The target is molybdopterin-guanine dinucleotide biosynthesis protein A from Alphaproteobacteria.

Target sequence: MSTALASIDVGVVAERRDAANPWIDHVWTPSAVVHGAPAAEPWTIIHEDNGRAEFFVGLAKIELFASATAHYRDNLASGDPRVWVILRPTGVSPPFDLVAVTADPAEGEGYTQAGADLVDAVTMPASIIEFVAGFVAEHHVEREFFKRKRDRHPSDALSKRPRGDNDER

Starting binder: ESLYQRLFRIAIELQKADDKELQEASKKMFQLSWKYRGGGVSNEELIEFIRKEFSDSVVDFVKKLLGMQ

This is the structural model for those sequences.
């Protein structure tokens, strides 16, 4: 079981547009992730203009894990760092639950397998980029470093039992 | 448009700025926006509020955003 080593407080903003298709009332799209924890009530309108509205959806935490630092690094190096927002339809009002917000693209893709969730990526804010980069710098360990702590089995005059280790031959 | 809505949207624009002082101001502004759920305010009243709570750099950014001098 993984335990997050850090977390980032965020707010989620989503856009509701009137649909061009007469059979669908609205199209929803996450539009921004904001750094910080706005003290607003979930699902309040922050802007409305001719068939478009933006809502403050609610609060979430971006949790960061040592096991995913390679994924964060690859995201940051992509030239367009992103944050994935996962919204699960409720069938009522409010229309979605905010399930997760993640900086790990593989975690985001994992949510698409169920088929019901709205999963979309938004631009990662610069202050969150800085936080995630600091996390990667502090916690990312190349496999070579862990291999130096691998059990050694001497075959000379002093015998030692091998230690259990995933990196053993 | 309420003061809450104006401050929230301004905070989003501050977050986008390539300037650490403005980015930090956005975090503070997100916290303040909820306190001011009352009715609308004039641009001048909004700027005077921002001037009391934030630096001249933030005030200048907001004036430009609103098309003021």
């Amino acid at each position: 079981m993984s335990t997050a080593l850090a977390s980032i407080d965020v707010g989620v903003v989503a856009e509701r547009r009137d649909a061009a298709n007469p059979w669908i009332d609205h199209v929803w799209t996450p539009s921004a992730v904001v750094h910080g924890a706005p003290a607003a009530e979930p699902w309040t309108i922050i802007h409305e203009d001719n068939g478009r509205a933006e809502f403050f959806v609610g609060l979430a935490k971006i949790e960061l894990f040592a096991s995913a630092t390679a994924h964060y690094r690859d995201n940051l190096a992509s030239g367009d760092p992103r944050v994935w927002v996962i919204l699960r339809p409720t069938g009522v009002s409010p229309p979605f639950d905010l399930v997760a917000v993640t900086a790990d693209p593989a975690e985001g893709e994992g949510y698409t397998q169920a088929g019901a969730d709205l999963v979309d990526a938004v631009t990662m804010p610069a202050s969150i980029i800085e936080f995630v980069a600091g996390f990667v710098a502090e916690h990312h360990v190349e496999r070579e470093f862990f291999k130096r702590k691998r059990d050694r089995h001497p075959s000379d005059a002093l015998s030692k039992r091998p230690r259990g280790d995933n990196d053993e031959r | 448009e309420s003061l809450y809505q104006r401050l929230f949207r301004i905070a989003i624009e501050l977050q986008k700025a390539d300037d650490k002082e403005l980015q930090e101001a956005s975090k503070k502004m997100f916290q303040l926006s909820w306190k001011y759920r009352g009715g609308g305010v004039s641009n001048e009243e909004l700027i005077e509020f921002i001037r009391k709570e934030f630096s001249d750099s933030v005030v200048d950014f907001v004036k430009k955003l609103l098309g003021m001098q």

Every structure and binding effect described here, however plausible, is computed rather than measured.

## Candidate 1

Changing binder phenylalanine 8 to tryptophan and lysine 27 to leucine: probable large impairment. Phe8, on the first helix, packs against the target's Val13, Pro38, Ile46 and Phe56, while Lys27, on the second, rests on target His35. The variant has no reliable bound structure. Tryptophan may be too bulky for that hydrophobic patch, though the two changes cannot be separated. The starting design remains the running best.

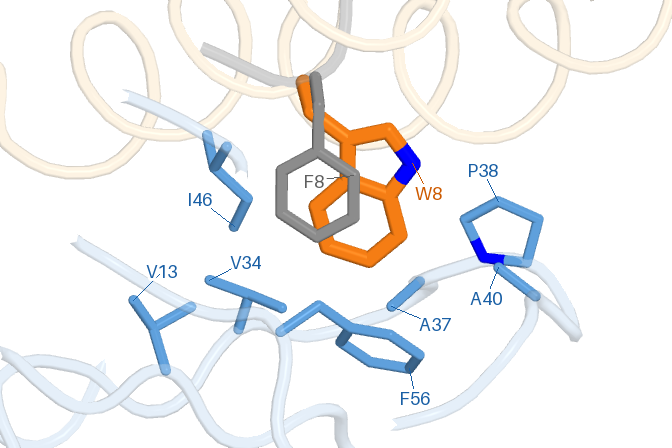
Phenylalanine 8 to tryptophan near target Val13, Pro38, Ile46 and Phe56, with the old side chain gray, the new one orange and target residues blue. The close-ups each come from a single predicted structure, whose polar contacts are dashed; the text counts only contacts that most of the models share.

## Candidate 2

For binder phenylalanine 30 to glutamine and glutamine 31 to asparagine, the model expects binding to fall. On the second helix, Gln30 keeps the ring's contacts with target Val34 and Pro38 and adds hydrogen bonds to the backbone of His35 and Ala37. The shorter Asn31 loses its predecessor's bond to the Ala37 backbone. The new bonds may not repay the loss of that one and of an aromatic surface. Neither change is kept.

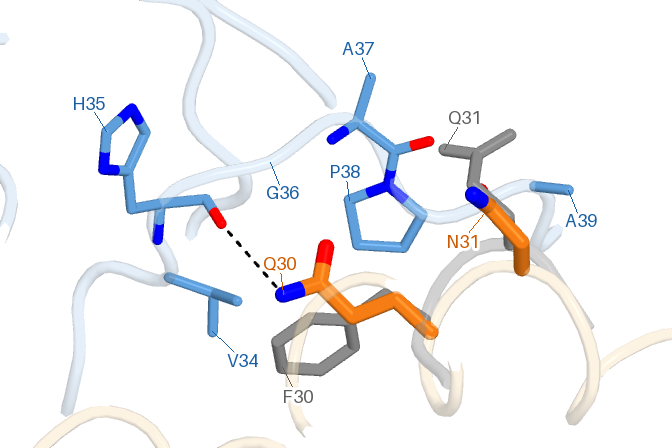
Phenylalanine 30 to glutamine and glutamine 31 to asparagine, beside target Val34 through Ala39.

## Candidate 3

The binder is altered by changing phenylalanine 8 to alanine and phenylalanine 30 to methionine. Its predicted grip is greatly loosened, and no convincing complex forms. Both rings lie against target Pro38, so trading them for a methyl group and a flexible chain probably strips away much of the hydrophobic core of the interface. Both phenylalanines stay.

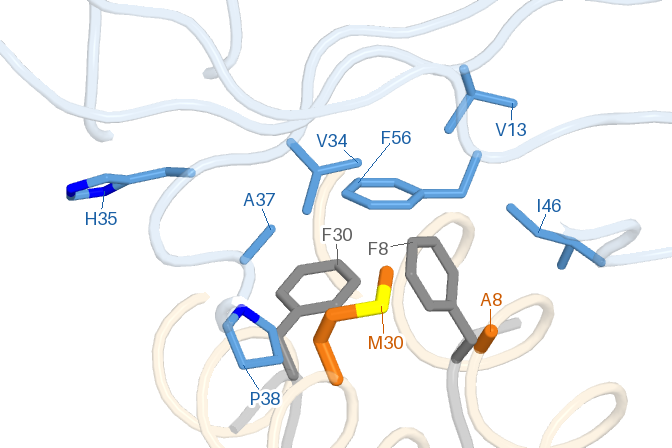
Phenylalanine 8 to alanine and phenylalanine 30 to methionine, with target Val13, Val34, Pro38, Ile46 and Phe56.

## Candidate 4

Binder phenylalanine 8 to lysine: probable severe impairment. This change alone leaves the binder without a dependable placement. Lysine offers no ring and brings a charge to the nonpolar surface of target Val13, Pro38, Ile46 and Phe56, where shedding its water would likely be costly. The running best is unchanged.

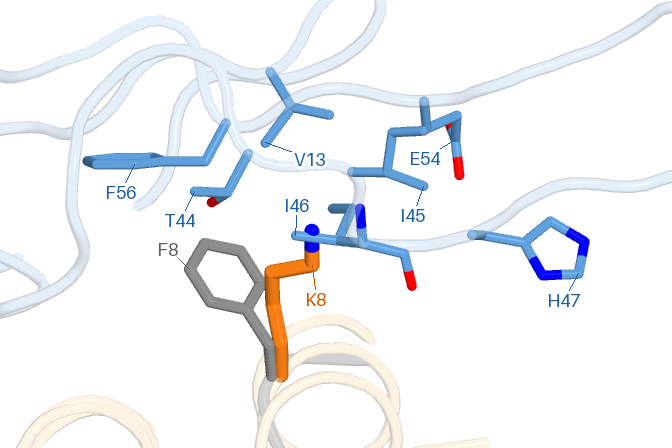
Phenylalanine 8 to lysine, overlaid on the earlier complex near target Val13, Ile46 and Phe56.

## Candidate 5

For binder glutamine 15 to leucine, the model expects binding to fall sharply. Gln15, on the first helix, hydrogen-bonds to the backbone of target Val33 and His35 and packs against Val34 and Pro125. Leucine could supply packing but cannot make those bonds, which may be why no trustworthy complex emerges. Glutamine is retained.

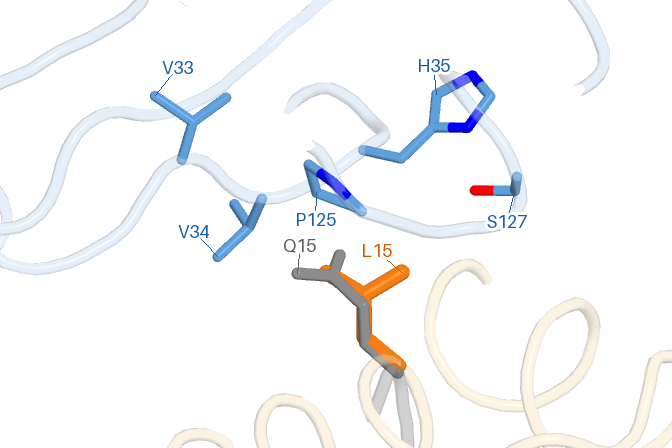
Glutamine 15 to leucine, overlaid on the earlier complex near target Val33, Val34, His35 and Pro125.

## Candidate 6

The binder is altered by changing tyrosine 4 to phenylalanine, glutamine 15 to glutamate and tryptophan 34 to valine. Its predicted grip is tightened. Phe4, on the first helix, keeps target Ala40 and Ile46 and adds Thr44. Glu15 keeps its packing and the bond to the His35 backbone but loses the one to Val33.

On the second helix, Trp34 lay over target Ala39, Ala40 and Glu41, whereas the smaller valine meets Pro38 and Ala40. Binder Gln31 also gains a bond to the target's Gly36 backbone. A snugger nonpolar fit may explain the gain, but no single change can claim it. All three enter the running best.

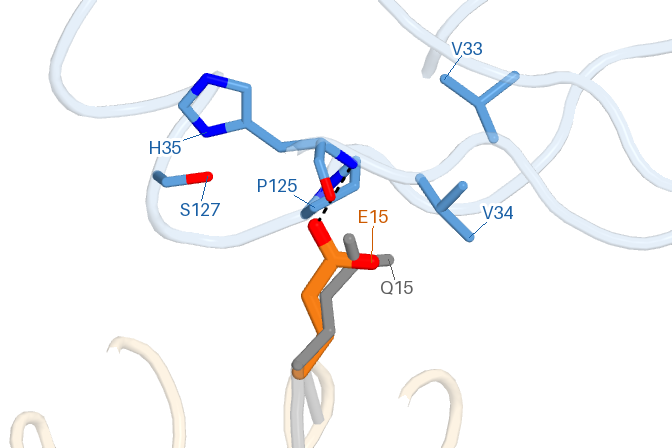
Glutamine 15 to glutamate, beside target Val33, Val34, His35 and Pro125.

## Candidate 7

Binder phenylalanine 8 to tyrosine, arginine 9 to glutamine and glutamate 15 to valine: probable large impairment. No credible bound arrangement is found. Tyrosine brings a hydroxyl to the hydrophobic patch. Glutamine may fall short of target Ile46 and His47, which Arg9 packs against while bonding to the Ile46 backbone. Valine cannot keep the bond to target His35. Any of these could contribute, and none is kept.

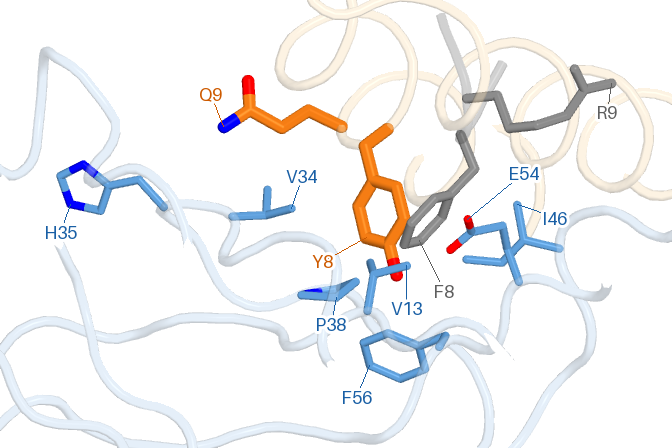
Phenylalanine 8 to tyrosine and arginine 9 to glutamine, with target Val13, Pro38, Ile46, Glu54 and Phe56.

## Candidate 8

For binder glutamine 23 to asparagine and lysine 27 to isoleucine, the model expects binding to rise. Both sit on the second helix. Position 23 only grazes target Ala126 before and after. Lys27 merely brushes His35 and Gly36 in the running best, whereas Ile27 packs against Gly36. Glycine leaves the loop's backbone exposed, which plausibly suits a compact nonpolar neighbor, though Ile27 is not tested alone. Both changes carry forward.

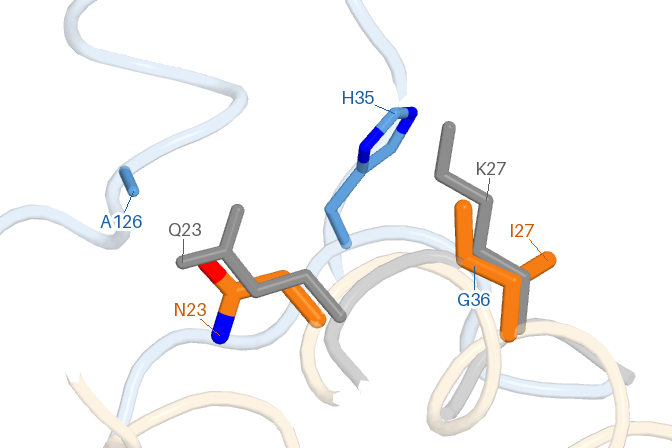
Lysine 27 to isoleucine and glutamine 23 to asparagine, near target His35, Gly36 and Ala126.

## Candidate 9

The binder is altered by changing glutamine 5 to glutamate, phenylalanine 8 to tyrosine and glutamine 31 to tyrosine. Its predicted grip is much looser, with no reliable docking. Gln5, on the first helix, bonds to the target's Ile45 backbone and packs on Ile46, while Gln31 bonds to the Gly36 backbone and packs on Pro38. Replacing both amides endangers both bonds. Tyr8 again appears only alongside other changes, so its share is uncertain. The running best stands.

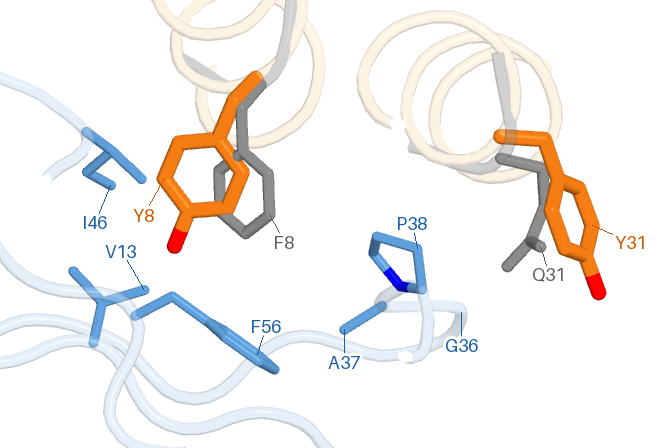
Phenylalanine 8 and glutamine 31 each changed to tyrosine, overlaid on the earlier complex near target Gly36, Pro38, Ile46 and Phe56.

## Candidate 10

Binder glutamate 15 to glutamine: probable improvement. The restored glutamine keeps the bond to the target's His35 backbone and the packing on Val34 and Pro125, and now packs on His35 too. A neutral amide can both donate and accept hydrogen bonds, and is probably easier to bury here than a carboxylate. This suggests that candidate 6 gained despite its glutamate. Gln15 joins the running best.

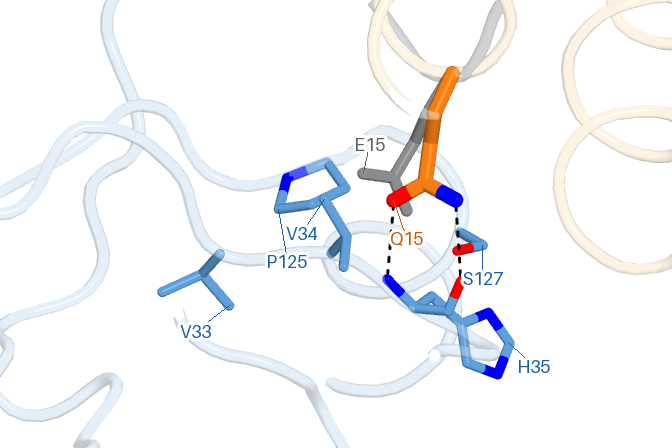
Glutamate 15 to glutamine, beside target Val33, Val34, His35 and Pro125.

## Candidate 11

For binder phenylalanine 4 to glutamine, glutamine 5 to methionine and valine 34 to threonine, the model expects binding to fall. Gln4 holds none of the ring's contacts with target Ala40, Thr44 and Ile46. Met5 loses the Ile45 backbone bond and the Ile46 packing, only skimming Thr44. Thr34 keeps target Pro38 but loses Ala40.

Elsewhere, binder Glu1 loses its hydrogen bond to target His47, and binder Ile27 leaves Gly36. Binder Lys16 gains packing on target Ala32 and a salt bridge to Glu54, but binder Glu13 nears that same negative charge. The binder seems to shift as its anchors weaken, and the changes are dropped.

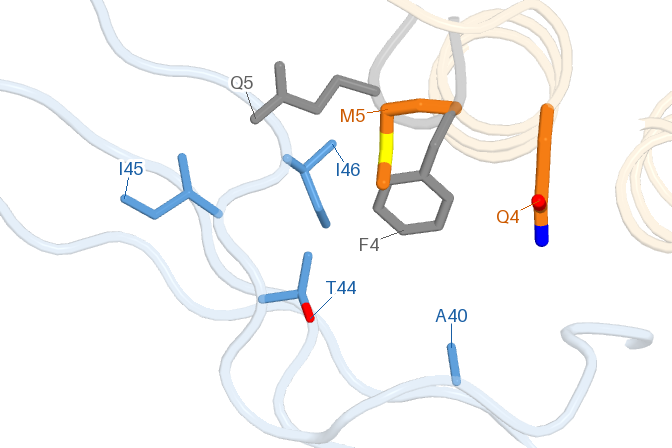
Phenylalanine 4 to glutamine and glutamine 5 to methionine, with target Ala40, Thr44, Ile45 and Ile46.

## Candidate 12

The binder is altered by changing glutamine 5 to phenylalanine. Its predicted grip is greatly loosened. The ring packs on target Thr44 but gives up the Ile45 backbone bond and the Ile46 contact. Binder Phe4 loses Thr44 and Ile46, binder Glu1 loses His47, and binder Glu13 and Lys16 again approach target Glu54. Since methionine accompanied a similar shift, the glutamine's bond probably holds this end of the helix in register. Gln5 stays.

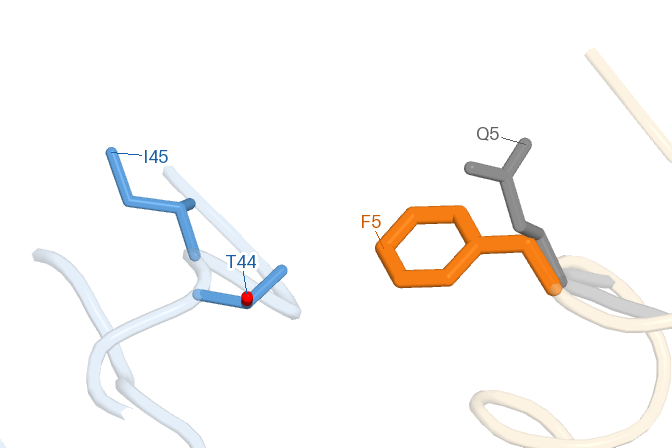
Glutamine 5 to phenylalanine near target Thr44 and Ile45, with the old binder overlaid on the new complex.

## Candidate 13

Binder phenylalanine 4 to tyrosine, glutamine 15 to methionine and valine 34 to isoleucine: probable severe impairment. The variant has no dependable bound structure. Tyr4 was tolerated in the starting design, and isoleucine adds just one carbon beside target Pro38 and Ala40. Suspicion therefore falls on Met15, which, like leucine and valine, cannot replace the bond to the target's His35 backbone, though it is not isolated here. Nothing carries forward.

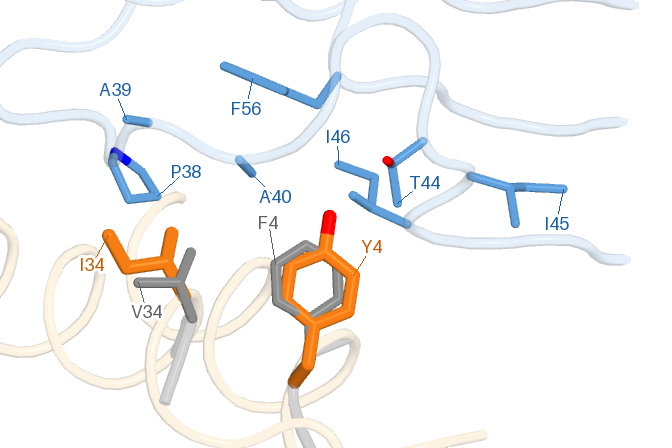
Phenylalanine 4 to tyrosine and valine 34 to isoleucine, overlaid on the earlier complex near target Pro38, Ala40, Thr44 and Ile46.

## Candidate 14

For binder serine 33 to asparagine, the model expects binding to fall. Ser33, on the second helix, just brushes target Pro38, and asparagine makes no lasting contact. Binder Gln15 loses target Pro125, and binder Ile27 and Phe30 lose Gly36. In exchange, binder Phe8 reaches target Val13, and binder Phe30 and Gln31 gain bonds to the backbone of Ala39 and Ala37, respectively. These mixed shifts do not clearly explain the decline. Serine is kept.

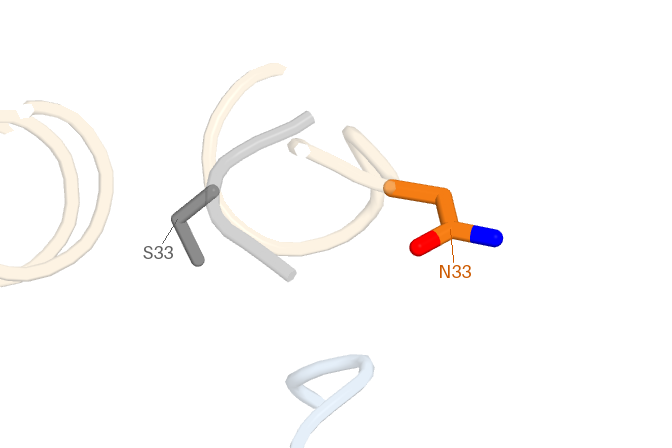
Serine 33 to asparagine, with the old binder overlaid on the new complex and no target residue close enough to draw.

## Candidate 15

The binder is altered by changing glutamate 1 to alanine. Its predicted grip stays about as it was. The hydrogen bond from this terminal loop residue to target His47 disappears, and alanine makes no stable contact. An exposed bond at a mobile chain end is probably worth little. The running best keeps Glu1.

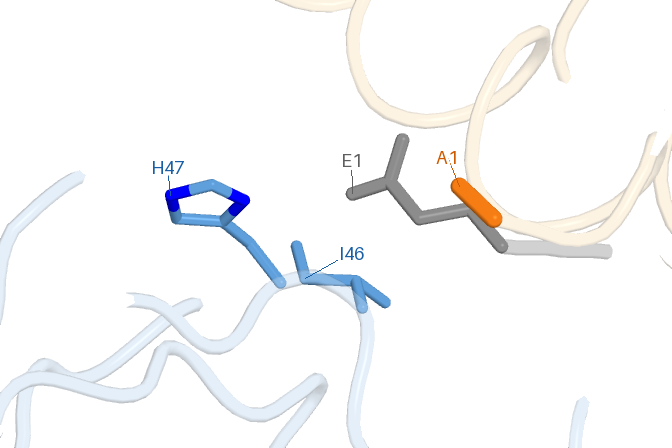
Glutamate 1 to alanine, near target Ile46 and His47.

## Candidate 16

Binder glutamate 1 to leucine and isoleucine 12 to leucine: probably a wash. Leu1 trades the bond to target His47 for a glancing touch. On the first helix, Ile12 lightly meets target Val13, Val34 and Ile46, and Leu12 is just as loose against Val13, Ala32 and Val34. Binder Phe8 gains target Val13 and binder Gln31 bonds to the Ala37 backbone, without evident net benefit. Neither change is adopted.

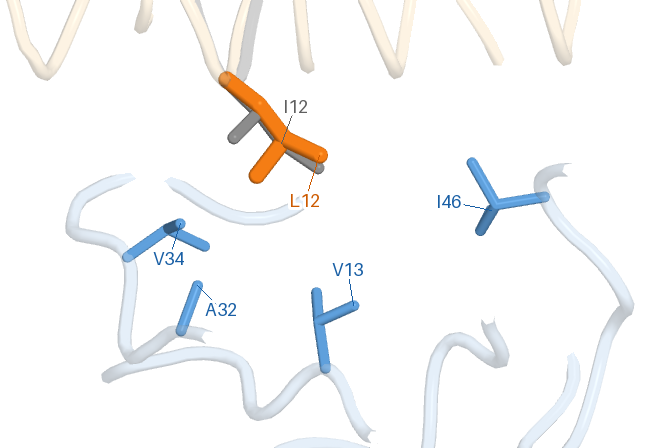
Isoleucine 12 to leucine, among target Val13, Ala32, Val34 and Ile46.

## The overall best

Candidate 10 is the overall best, with a confidently modelled interface and far better predicted binding than the start. It carries tyrosine 4 to phenylalanine, glutamine 23 to asparagine, lysine 27 to isoleucine and tryptophan 34 to valine.

Final binder: ESLFQRLFRIAIELQKADDKELNEASIKMFQLSVKYRGGGVSNEELIEFIRKEFSDSVVDFVKKLLGMQ

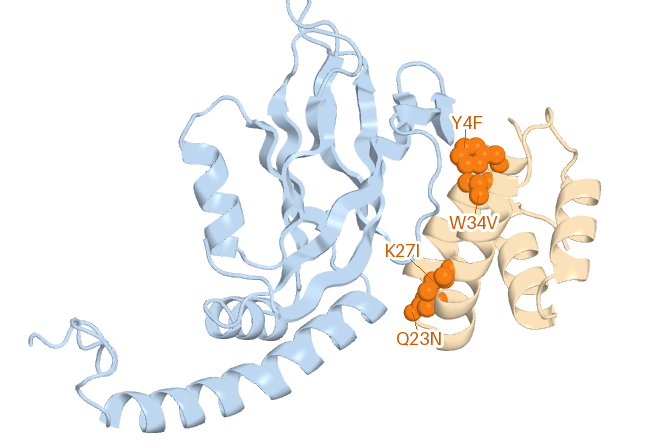
The whole final complex, with the target pale blue, the binder pale orange and side chains that differ from the start as orange spheres.

## What the target wants

The predictions favor nonpolar packing held in place by hydrogen bonds to the target's backbone. Binder Phe8 covers target Pro38, Ile46 and Phe56, and every variant replacing it fares far worse, although only lysine is tested alone. Binder Phe4 covers target Ala40, Thr44 and Ile46, and binder Phe30 lies along target Val34 and Gly36 through Pro38. Compact hydrophobic side chains appear to suit binder positions 27 and 34, with evidence only from combined changes.

Glutamine is favored at binder positions 5 and 15, bonding to the backbone of target Ile45 and His35, and less certainly at 31, bonding to Gly36. Binder Arg9 adds contacts with target Ile46 and His47, while position 1 and probably 12 are more forgiving. The predictions argue against a charge at binder position 8, nonpolar replacements at 5 or 15, glutamate in place of Gln15, and asparagine in place of Ser33.